# An antibody Fv against a DUF3024 protein

The surface this antibody Fv covers on its target, a DUF3024 domain-containing protein from Paenibacillaceae, centres on the C-terminal loop. Beside it lie an acidic loop and a patch where hydrophobic side chains mix with charged ones. All structures and binding effects here are model predictions, and experiments might show something different.

Target: MSYFVLDQFTKKEVRSLPLDAFTKRRIEKIMEAYIESKVPENIRIQIRMNYKIRGNNVTLIEERPAFRSDHWVQHDIAQFRLEDTKWKVYWRDSKNKWHFVDDIIPSDDFEKQLEIVDNDNRGLFWG

Starting binder: VH: QITLKESGPTLVKPTQTLTLTCTFSGFSLNLYGGYPSWIRQPPGKALEWLASINRFDKKNYNPSLKSRLTVTKDTSKNQVVLTMTNMDPVDTATYYCARLFKGGFDYWGQGTLVTVSS VL: DIQMTQSPSSLSTSVGDRVTITCRASQDIFKNLAWYQQKPGKAPKLLIYDASKLQSGVASRFSGSGSGTDFTFTISSLQPEDVATYFCQQNRNFPRTFGQGTKLEIK

The predicted pose of the binder on its target:
């Protein structure tokens, strides 16, 4: 293994490095509160929401029972990507491709970006 | 196959309250997304968006009419209901229900003409 | 409110001709624009969403382009069944607003 291979991996890993611990903990609290308010316990037998954090990406997920199965399937609602200290919002099309939402201005305020997704003025996310 | 159907009175007197119901088939209001919406079209004029509601009870109203409009849903009947108070002859229009989904109104009801006259 | 202005208000042309209709928004709506076809006595039918994306089940002769404030709707080769009124509509802000329509007829 040469230093050039490690340097290339280090550069790639810096772009996809996990959120720092403070930011990650803050995002977890925000997402947990949001999901709790959006899907109260009394309807969780029919629909669930979840999230996952991978590197700098936070994905909001909806889950529903699969047809004729105990298995739950996921539908990705939105993805928040931290790029250049700002959260960019992405939506997922019917072919599972992510697209940047160009009329949502990147912002360092994650809660603001989550509120924009929740409002869904364009009808892109909650469909 | 998703279908939408408007129901309600076709003739209303001035000052009365209009109540219109939109019944959805092939689409569950309590489980799936999109934005059930009410849109009207006066004869020979442009379409005018009135209100919307989603499965989480998030509501939006046309600001020019907000004091007169109420949109609600009955998920047990898979229905969305529009109430519009203090009807006036200028409110004569075809009233549509439609679903906003992924940036467009992809399904529409057939529409119901509501005439407001003495 | 965002005003949507269409041009022309009416158009008469021949089967097989290329048809172009424009729509201008009073402020930047990015790509938050849809195009609809409405035949007399019928509800509108969605043709194009997100400025350029063809709705499922819509003929490929229909297309849309543009972003910002200026948008174009095109029928590449007019067919007899395309006689209708065509509307643009924005989803950038509330209230949702529609263009006044373009009535398309065949000579």
């Amino acid at each position: 293994m040469s230093y050039f291979v490690l340097d290339q991996f280090t550069k790639k890993e810096v772009r996809s490095l996990p959120l720092d611990a403070f930011t990650k903990r803050r995002i977890e609290k925000i997402m947990e509160a949001y999901i709790e308010s959006k899907v109260p316990e009394n309807i969780r037998i029919q629909i669930r929401m979840n999230y996952k954090i991978r590197g700098n990406n936070v994905t909001l997920i909806e889950e529903r029972p699969a047809f004729r199965s105990d298995h739950w399937v996921q539908h990705d609602i939105a993805q928040f990507r931290l790029e250049d200290t700002k959260w960019k919002v992405y939506w997922r099309d019917s072919k599972n491709k992510w697209h940047f939402v160009d009329d949502i201005i990147p912002s360092d305020d994650f809660e603001k970006q989550l509120e924009i997704v929740d409002n869904d003025n364009r009808g892109l996310f909650w469909g | 196959q998703i279908t939408l159907k408007e129901s309600g009175p076709t003739l209303v007197k001035p000052t009365q309250t209009l109540t219109l119901t939109c019944t959805f088939s092939g689409f569950s209001l309590n489980l799936y997304g999109g934005y059930p919406s009410w849109i009207r079209q006066p004869p020979g004029k442009a379409l005018e968006w009135l209100a919307s509601i989603n499965r989480f009870d998030k509501k939006n109203y046309n600001p020019s009419l907000k004091s007169r409009l109420t949109v609600t849903k009955d998920t047990s009947k898979n229905q969305v209901v529009l109430t519009m108070t203090n009807m006036d002859p200028v409110d004569t229009a075809t009233y549509y229900c439609a679903r906003l989904f992924k940036g467009g109104f992809d399904y529409w009801g057939q529409g119901t003409l509501v005439t407001v006259s003495s | 409110d965002i005003q949507m202005t269409q041009s022309p208000s009416s158009l008469s042309t021949s089967v097989g001709d290329r048809v172009t209709i424009t729509c201008r928004a009073s402020q930047d709506i990015f790509k938050n624009l849809a195009w609809y076809q409405q035949k007399p006595g019928k509800a509108p039918k969605l043709l194009i969403y997100d400025a350029s994306k063809l709705q499922s089940g819509v003929a490929s002769r229909f297309s849309g382009s543009g972003s910002g404030t200026d948008f174009t709707f095109t029928i590449s080769s007019l067919q007899p069944e395309d006689v209708a009124t065509y509307f643009c509509q924005q989803n950038r802000n509330f209230p949702r607003t529609f263009g006044q329509g373009t009535k398309l007829e065949i000579k």

H: and L: mark the binder's heavy and light chains, and residues without a prefix belong to the target. Numbering runs sequentially along each chain. Each design is made from the running best, initially the starting binder, and its changes are carried forward only if predicted binding improves.

## The heavy-chain loops

Q: Would the binder be expected to bind better or worse after H:Tyr35Asn in CDR-H1 and H:Arg55Tyr in CDR-H2?

A: Worse, by prediction. H:Tyr35 hydrogen-bonds to Asp120 and lies against it and Gly123, whereas the smaller asparagine hardly reaches either. H:Tyr55 meets Ile47 and hydrogen-bonds to Arg64, but gives up the arginine's salt bridge with Glu62. Either loss could matter, and this design cannot separate them.

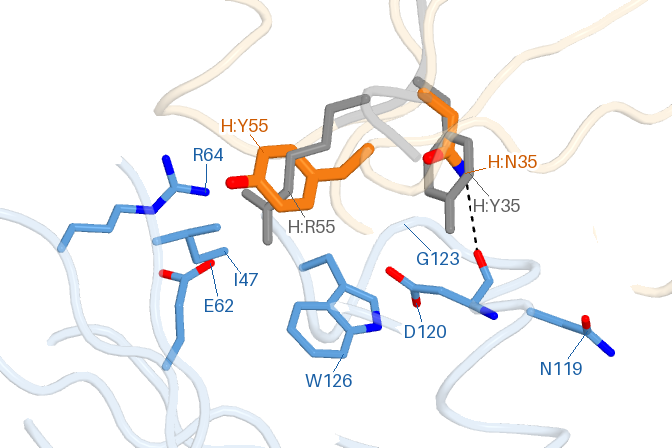
H:Arg55Tyr and H:Tyr35Asn, with old side chains in gray, new ones in orange, and target residues including Glu62, Arg64 and Asp120 in blue. These views use one predicted model apiece and draw its polar contacts as dashes; the discussion ignores those that don't recur across predictions.

Q: Could you tell me whether H:Lys102Arg, in CDR-H3, loses or gains affinity relative to the running best?

A: It gains predicted affinity and is carried forward. The lysine rests on Trp91 and hydrogen-bonds to the Leu124 backbone. Arginine gives these up, keeps the backbone pairing with Gly123 and extends it to Arg122. Elsewhere, H:Lys58 gains a salt bridge with Asp118, and L:Arg92 gains hydrogen bonds to Asp103 and Asn121. Since the charge is unchanged, better seating on the C-terminal loop is a plausible cause.

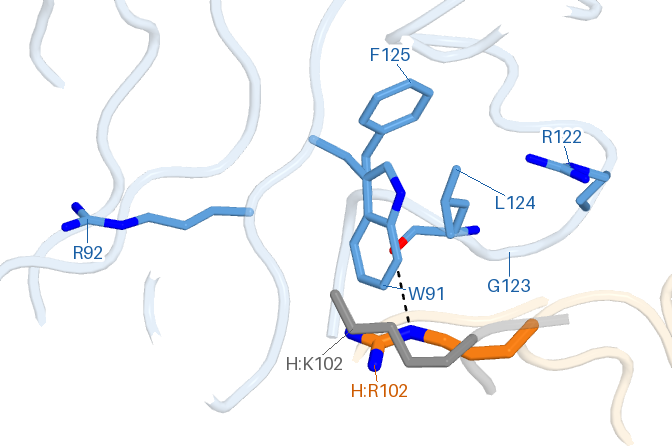
H:Lys102Arg beside Trp91, Arg122, Gly123 and Leu124.

Q: Should H:Asn54Glu, in CDR-H2, be considered a gain-of-binding variant?

A: No, it is predicted to lose binding. The asparagine only grazes Asp118, and the glutamate only grazes Asn119, so the contacts explain little. A negative charge may be unwelcome near Asp118 and Asp120.

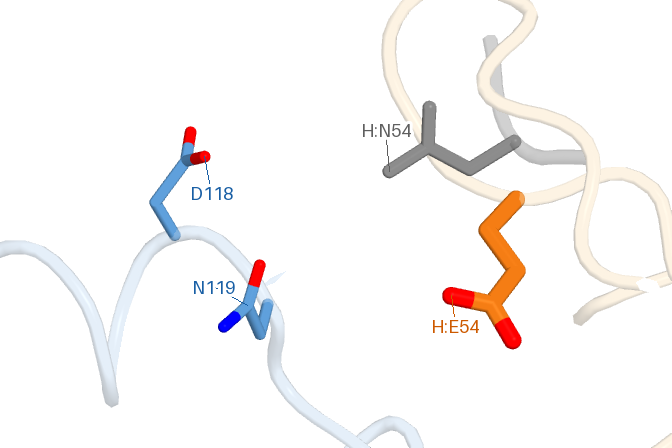
H:Asn54Glu beside Asp118 and Asn119.

Q: Does H:Arg55Gly, in CDR-H2, damage binding to the target?

A: It does; modelled binding suffers greatly. Glycine loses the salt bridge with Glu62 and makes no lasting contact in its place. The bridge apparently outweighs any repulsion between the arginine and nearby Arg64, although glycine may also loosen the loop.

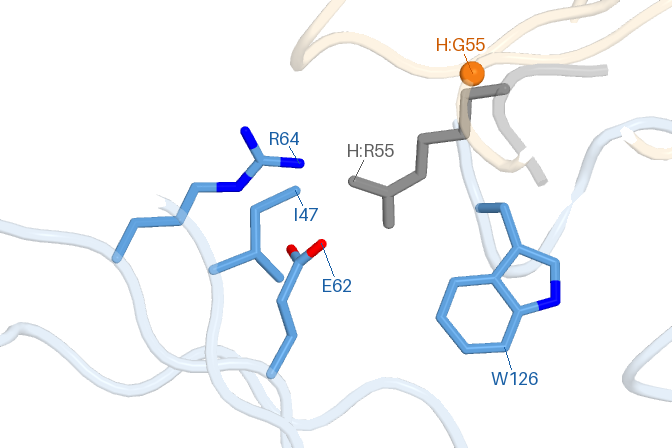
H:Arg55Gly with Ile47, Glu62, Arg64 and Trp126.

Q: What is H:Asn60Arg, further along CDR-H2, likely to do to binding?

A: The prediction is that it enhances binding, so it joins H:Lys102Arg in the running best. The asparagine has no stable hold on the target, while arginine hydrogen-bonds to Asn119. Its greater length probably brings a donor within reach.

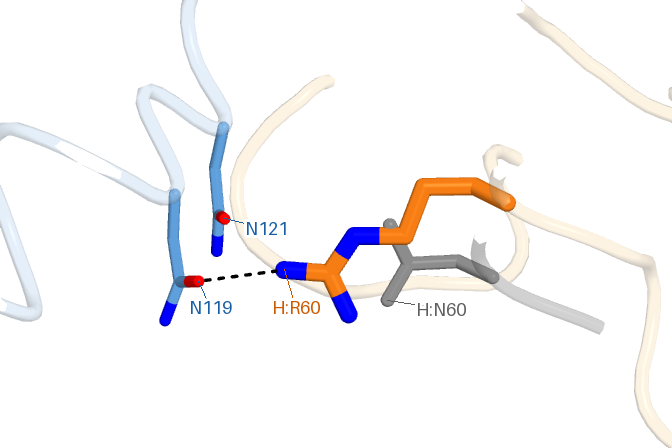
H:Asn60Arg near Asn119 and Asn121.

Q: Would the binder bind better or worse after H:Gly34Val in CDR-H1?

A: Worse, as computed. Glycine skims Trp126 and Gly127, and valine skims only Trp126. Such faint contacts do not account for the result.

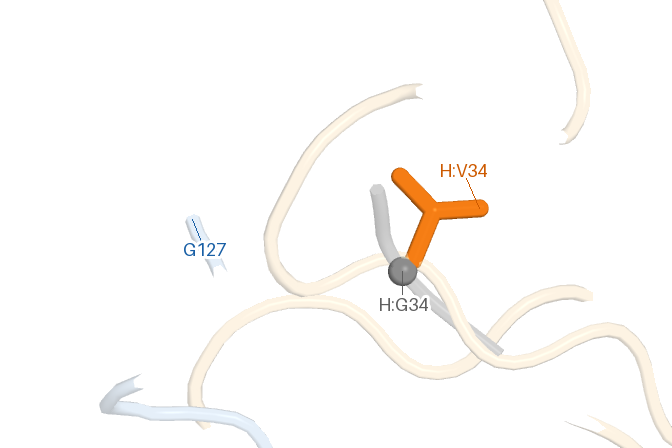
H:Gly34Val near Gly127.

## CDR-L1 and the heavy-chain loops

Q: Does pairing H:Tyr35Arg with L:Asn32Tyr, in CDR-L1, lose or gain affinity?

A: It loses predicted affinity. H:Arg35 trades the tyrosine's contacts with Asp120 and Gly123 for packing and a hydrogen bond at Gly127. L:Tyr32 hydrogen-bonds to Asp102, where the asparagine bonds to Asp103. H:Leu31 also loses its packing against Gln46 and its backbone bond to Arg64. This design alone cannot assign the loss to either change.

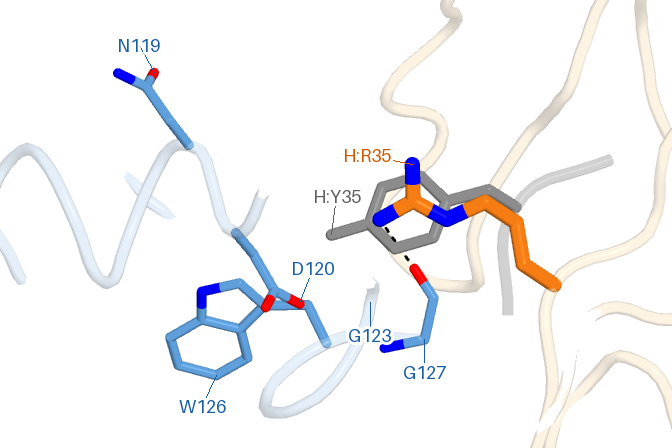
H:Tyr35Arg with Asp120, Gly123, Trp126 and Gly127.

Q: Should L:Asn32Tyr alone be considered a gain-of-binding variant?

A: No, modelled binding falls. The tyrosine lies against Asp103 and Arg122 and hydrogen-bonds to Asp102 and Arg122, which looks attractive locally. However, H:Arg102 loses its backbone pairing with Gly123, and H:Tyr35 its packing against Asp120. The larger ring may fit at the heavy chain's expense in this background.

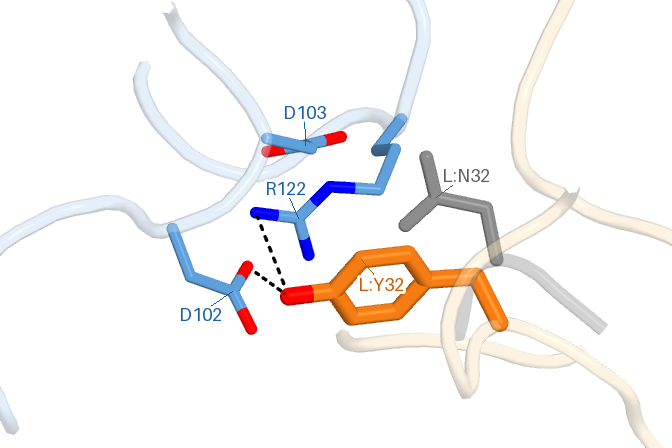
L:Asn32Tyr beside Asp102, Asp103 and Arg122.

Q: Does H:Gly104Tyr, in CDR-H3, damage binding?

A: It does; predicted binding suffers. Neither residue keeps in contact with the target, so the effect is presumably indirect. Contacts shift elsewhere: H:Lys58 loses its bonds to Asp118 and Asn119, and H:Tyr35 exchanges packing against Asp120 for Gly127. The added bulk may disturb how the loops sit together.

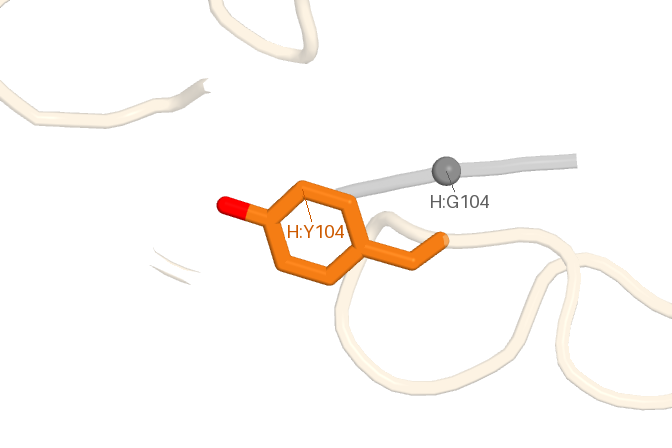
H:Gly104Tyr, with no target residue close enough to be drawn.

## CDR-H2 and the patch around Trp126

Q: What is H:Phe56Asp likely to do to binding?

A: It is expected to diminish it sharply. The phenylalanine nestles among Lys38, Val39, Pro40 and Trp126. Aspartate keeps only Lys38, forming a salt bridge, and brings its charge close to Asp118. H:Arg55 also loses a hydrogen bond to the Trp126 backbone. A salt bridge seems a poor exchange for a ring covering hydrophobic surface.

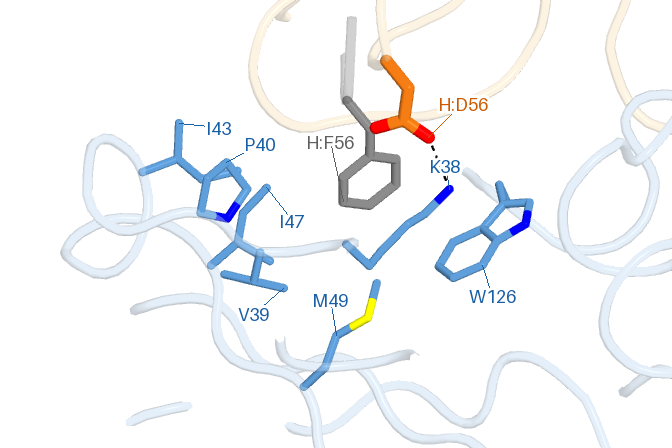
H:Phe56Asp among Lys38, Val39, Pro40, Met49 and Trp126.

## Around the target's C-terminal and acidic loops

Q: Would the binder bind better or worse after H:Tyr35Gln in CDR-H1 and H:Leu100Met in CDR-H3?

A: Far worse, by prediction. Glutamine hydrogen-bonds to the Asp120 backbone but lacks the ring's packing against Asp120 and Gly123. Methionine, like the leucine before it, only brushes the C-terminal loop. Lost aromatic packing is the visible suspect, but neither change is tested alone.

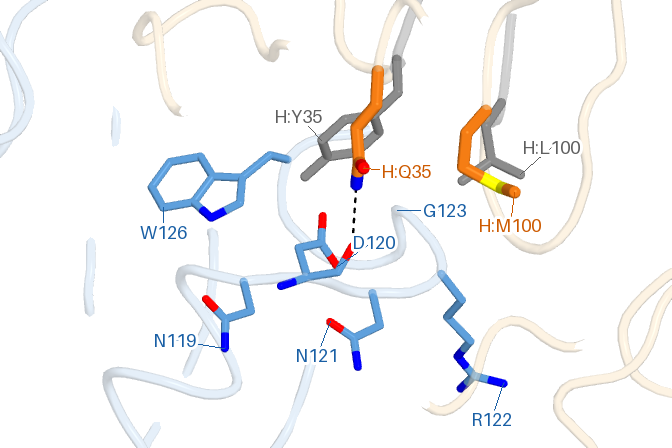
H:Tyr35Gln and H:Leu100Met with Asp120, Asn121, Arg122 and Gly123.

Q: Does L:Phe30Thr, in CDR-L1, lose or gain affinity relative to the running best?

A: It loses computed affinity. Both side chains rest against Asp103, so no lost partner explains this. The broad ring may simply cover more surface than threonine can.

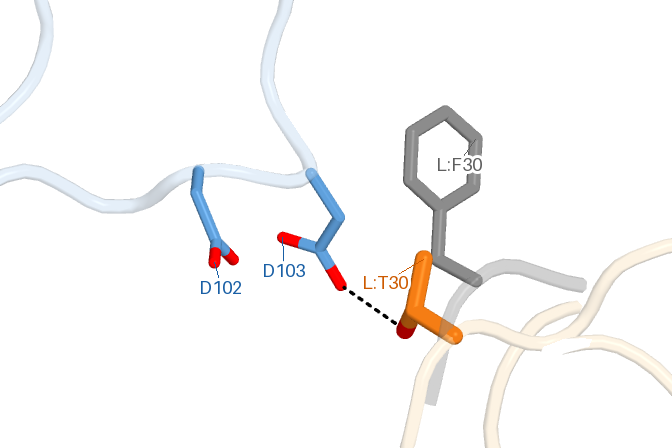
L:Phe30Thr beside Asp102 and Asp103.

Q: Should H:Gly34Tyr with H:Tyr35Arg be considered a gain-of-binding variant?

A: No, it is predicted to lose binding. H:Tyr34 engages Trp126 and Gly127 as faintly as glycine does. H:Arg35 forms a salt bridge with Asp120 and hydrogen-bonds to the backbones of Asp120 and Gly127, but the old ring's packing disappears, as does that of H:Phe101 against Gly127. The new polar contacts apparently fail to compensate, though either change could be responsible.

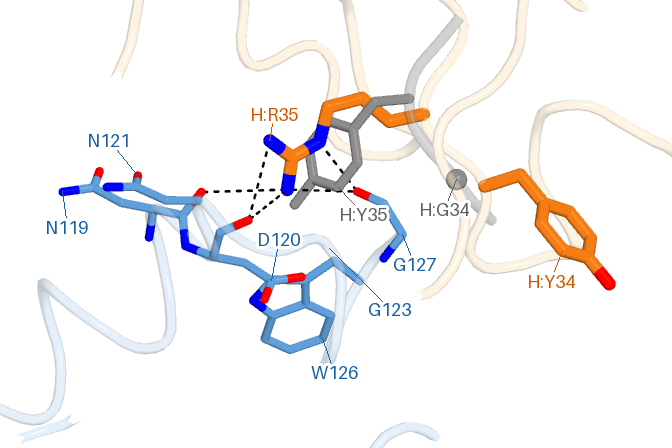
H:Tyr35Arg and H:Gly34Tyr with Asp120, Gly123, Trp126 and Gly127.

Q: Does H:Arg60Thr, in CDR-H2, damage binding?

A: It does; modelled binding weakens. Threonine falls out of contact and the hydrogen bond to Asn119 goes, although H:Lys58 now leans on that residue. Both asparagine and threonine fare worse than arginine here, suggesting that reach, perhaps with positive charge, matters.

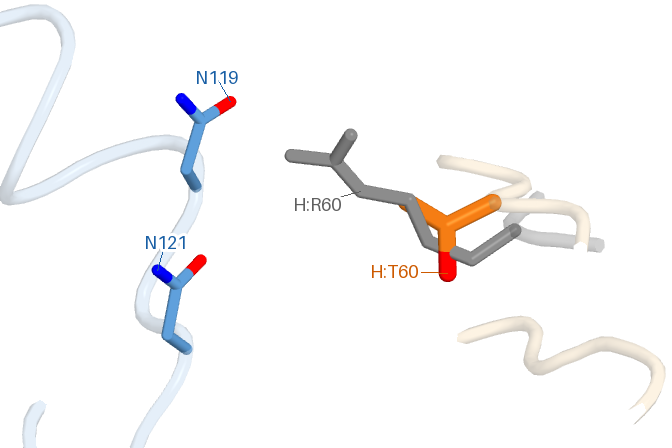
H:Arg60Thr near Asn119 and Asn121.

## CDR-H1 and the light-chain loops

Q: What are H:Leu31Gln in CDR-H1 and L:Arg92Gln in CDR-L3 likely to do to binding?

A: They are expected to diminish it. H:Leu31 lies against Gln46 and Arg64 and bonds to Arg64 through its backbone, while glutamine scarcely reaches Arg64, leaving that bond to H:Asn30. L:Gln92 keeps the backbone bond to Asn121 but loses the arginine's hydrogen bond to the Asp103 backbone. Both sites give something up, so the cause remains open.

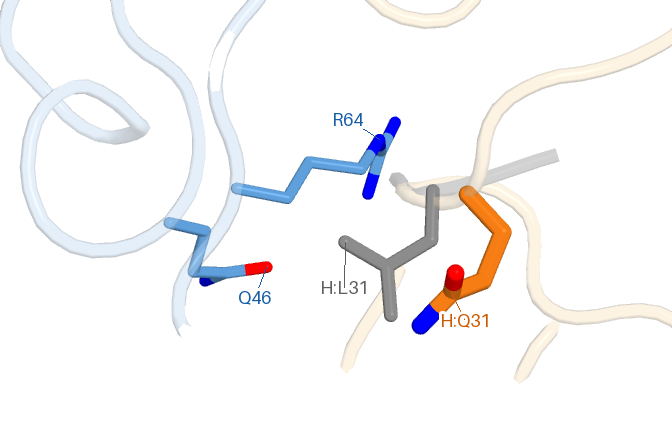
H:Leu31Gln beside Gln46 and Arg64.

Q: Would the binder bind better or worse after H:Leu31Gln with L:Phe30Gln?

A: Worse, as modelled. H:Gln31 rests on Arg64 this time, but lacks the leucine's backbone bond and its contact with Gln46. L:Gln30 still meets Asp103. Both changes replace a hydrophobic side chain with a polar one, which may weaken packing, though their shares are unknown.

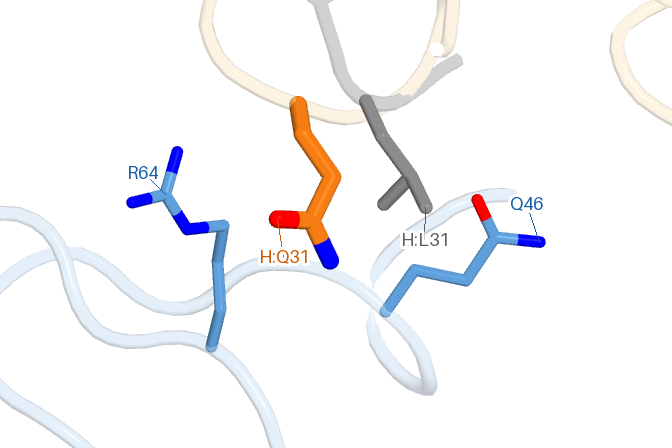
H:Leu31Gln with Gln46 and Arg64.

Q: Could you tell me whether H:Gly34Val with L:Asn32Tyr loses or gains affinity?

A: It gains predicted affinity and becomes the running best, although each change alone loses in the same background. H:Val34 only grazes Gly127, while L:Tyr32 again hydrogen-bonds to Asp102 and lies against Asp103 and Arg122. CDR-H1 rearranges its contacts: H:Tyr32 gains packing against Glu62 and His75, and H:Asn30 takes over the backbone bond to Arg64. Meanwhile H:Leu31 leaves Gln46, and H:Tyr35 loses its hydrogen bond to Asp120. Together the changes may allow a seating that neither supports alone, but their local contacts do not show how.

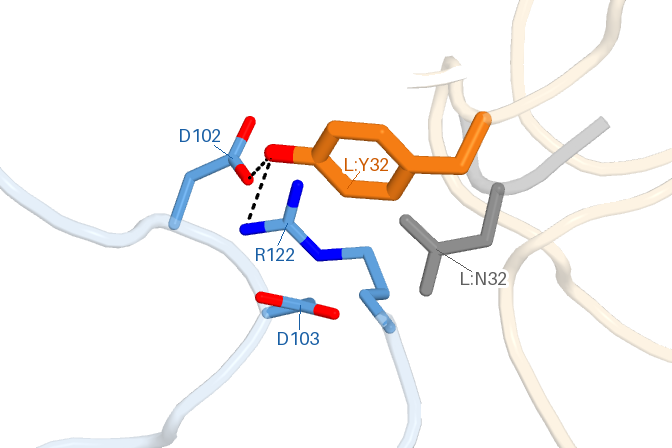
L:Asn32Tyr with Asp102, Asp103 and Arg122.

## The whole interface

The best design overall carries H:Gly34Val, H:Asn60Arg, H:Lys102Arg and L:Asn32Tyr. It is predicted to bind far better than the starting binder, and its interface is modelled with confidence.

Final binder: VH: QITLKESGPTLVKPTQTLTLTCTFSGFSLNLYGVYPSWIRQPPGKALEWLASINRFDKKRYNPSLKSRLTVTKDTSKNQVVLTMTNMDPVDTATYYCARLFRGGFDYWGQGTLVTVSS VL: DIQMTQSPSSLSTSVGDRVTITCRASQDIFKYLAWYQQKPGKAPKLLIYDASKLQSGVASRFSGSGSGTDFTFTISSLQPEDVATYFCQQNRNFPRTFGQGTKLEIK

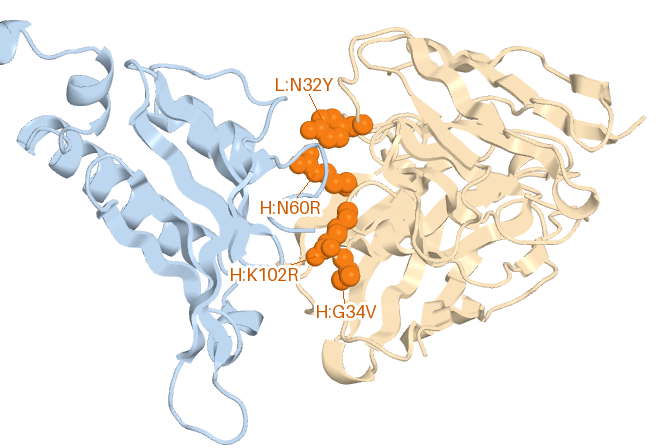
The whole final complex, with the target in pale blue, the binder in pale orange and side chains that differ from the start as orange spheres.

At the mixed hydrophobic and charged patch, the predictions favor an aromatic ring beside a positive charge. H:Phe56 covers Lys38, Val39, Ile47, Met49 and Trp126, while H:Arg55 pairs with Glu62. Replacing them with aspartate and glycine, respectively, causes the largest predicted losses among single changes. Nearby, H:Tyr32 lies across Glu62, Arg64, His75 and Ile77.

Along the C-terminal loop, they favor long hydrogen-bond donors, with H:Arg60 reaching Asn119 and L:Arg96 reaching Asn121. H:Arg102 is preferred to lysine, though it is not among the main contacts in the final complex. The ring of H:Tyr35 seems worth keeping, since every design replacing it fares worse, albeit always alongside another change.

At the acidic loop, they favor H:Val34's distant partner L:Tyr32 against Asp102 and Asp103, provided both changes are present. L:Phe30 supplies a ring against Asp103, and L:Arg92 a complementary charge.

The predictions argue against acidic replacements for H:Asn54 or H:Phe56, a short side chain in place of H:Arg60, and a bulky one in place of H:Gly104. More broadly, they discourage trading aromatic packing for polar contacts, and they favor taking H:Gly34Val and L:Asn32Tyr together rather than singly.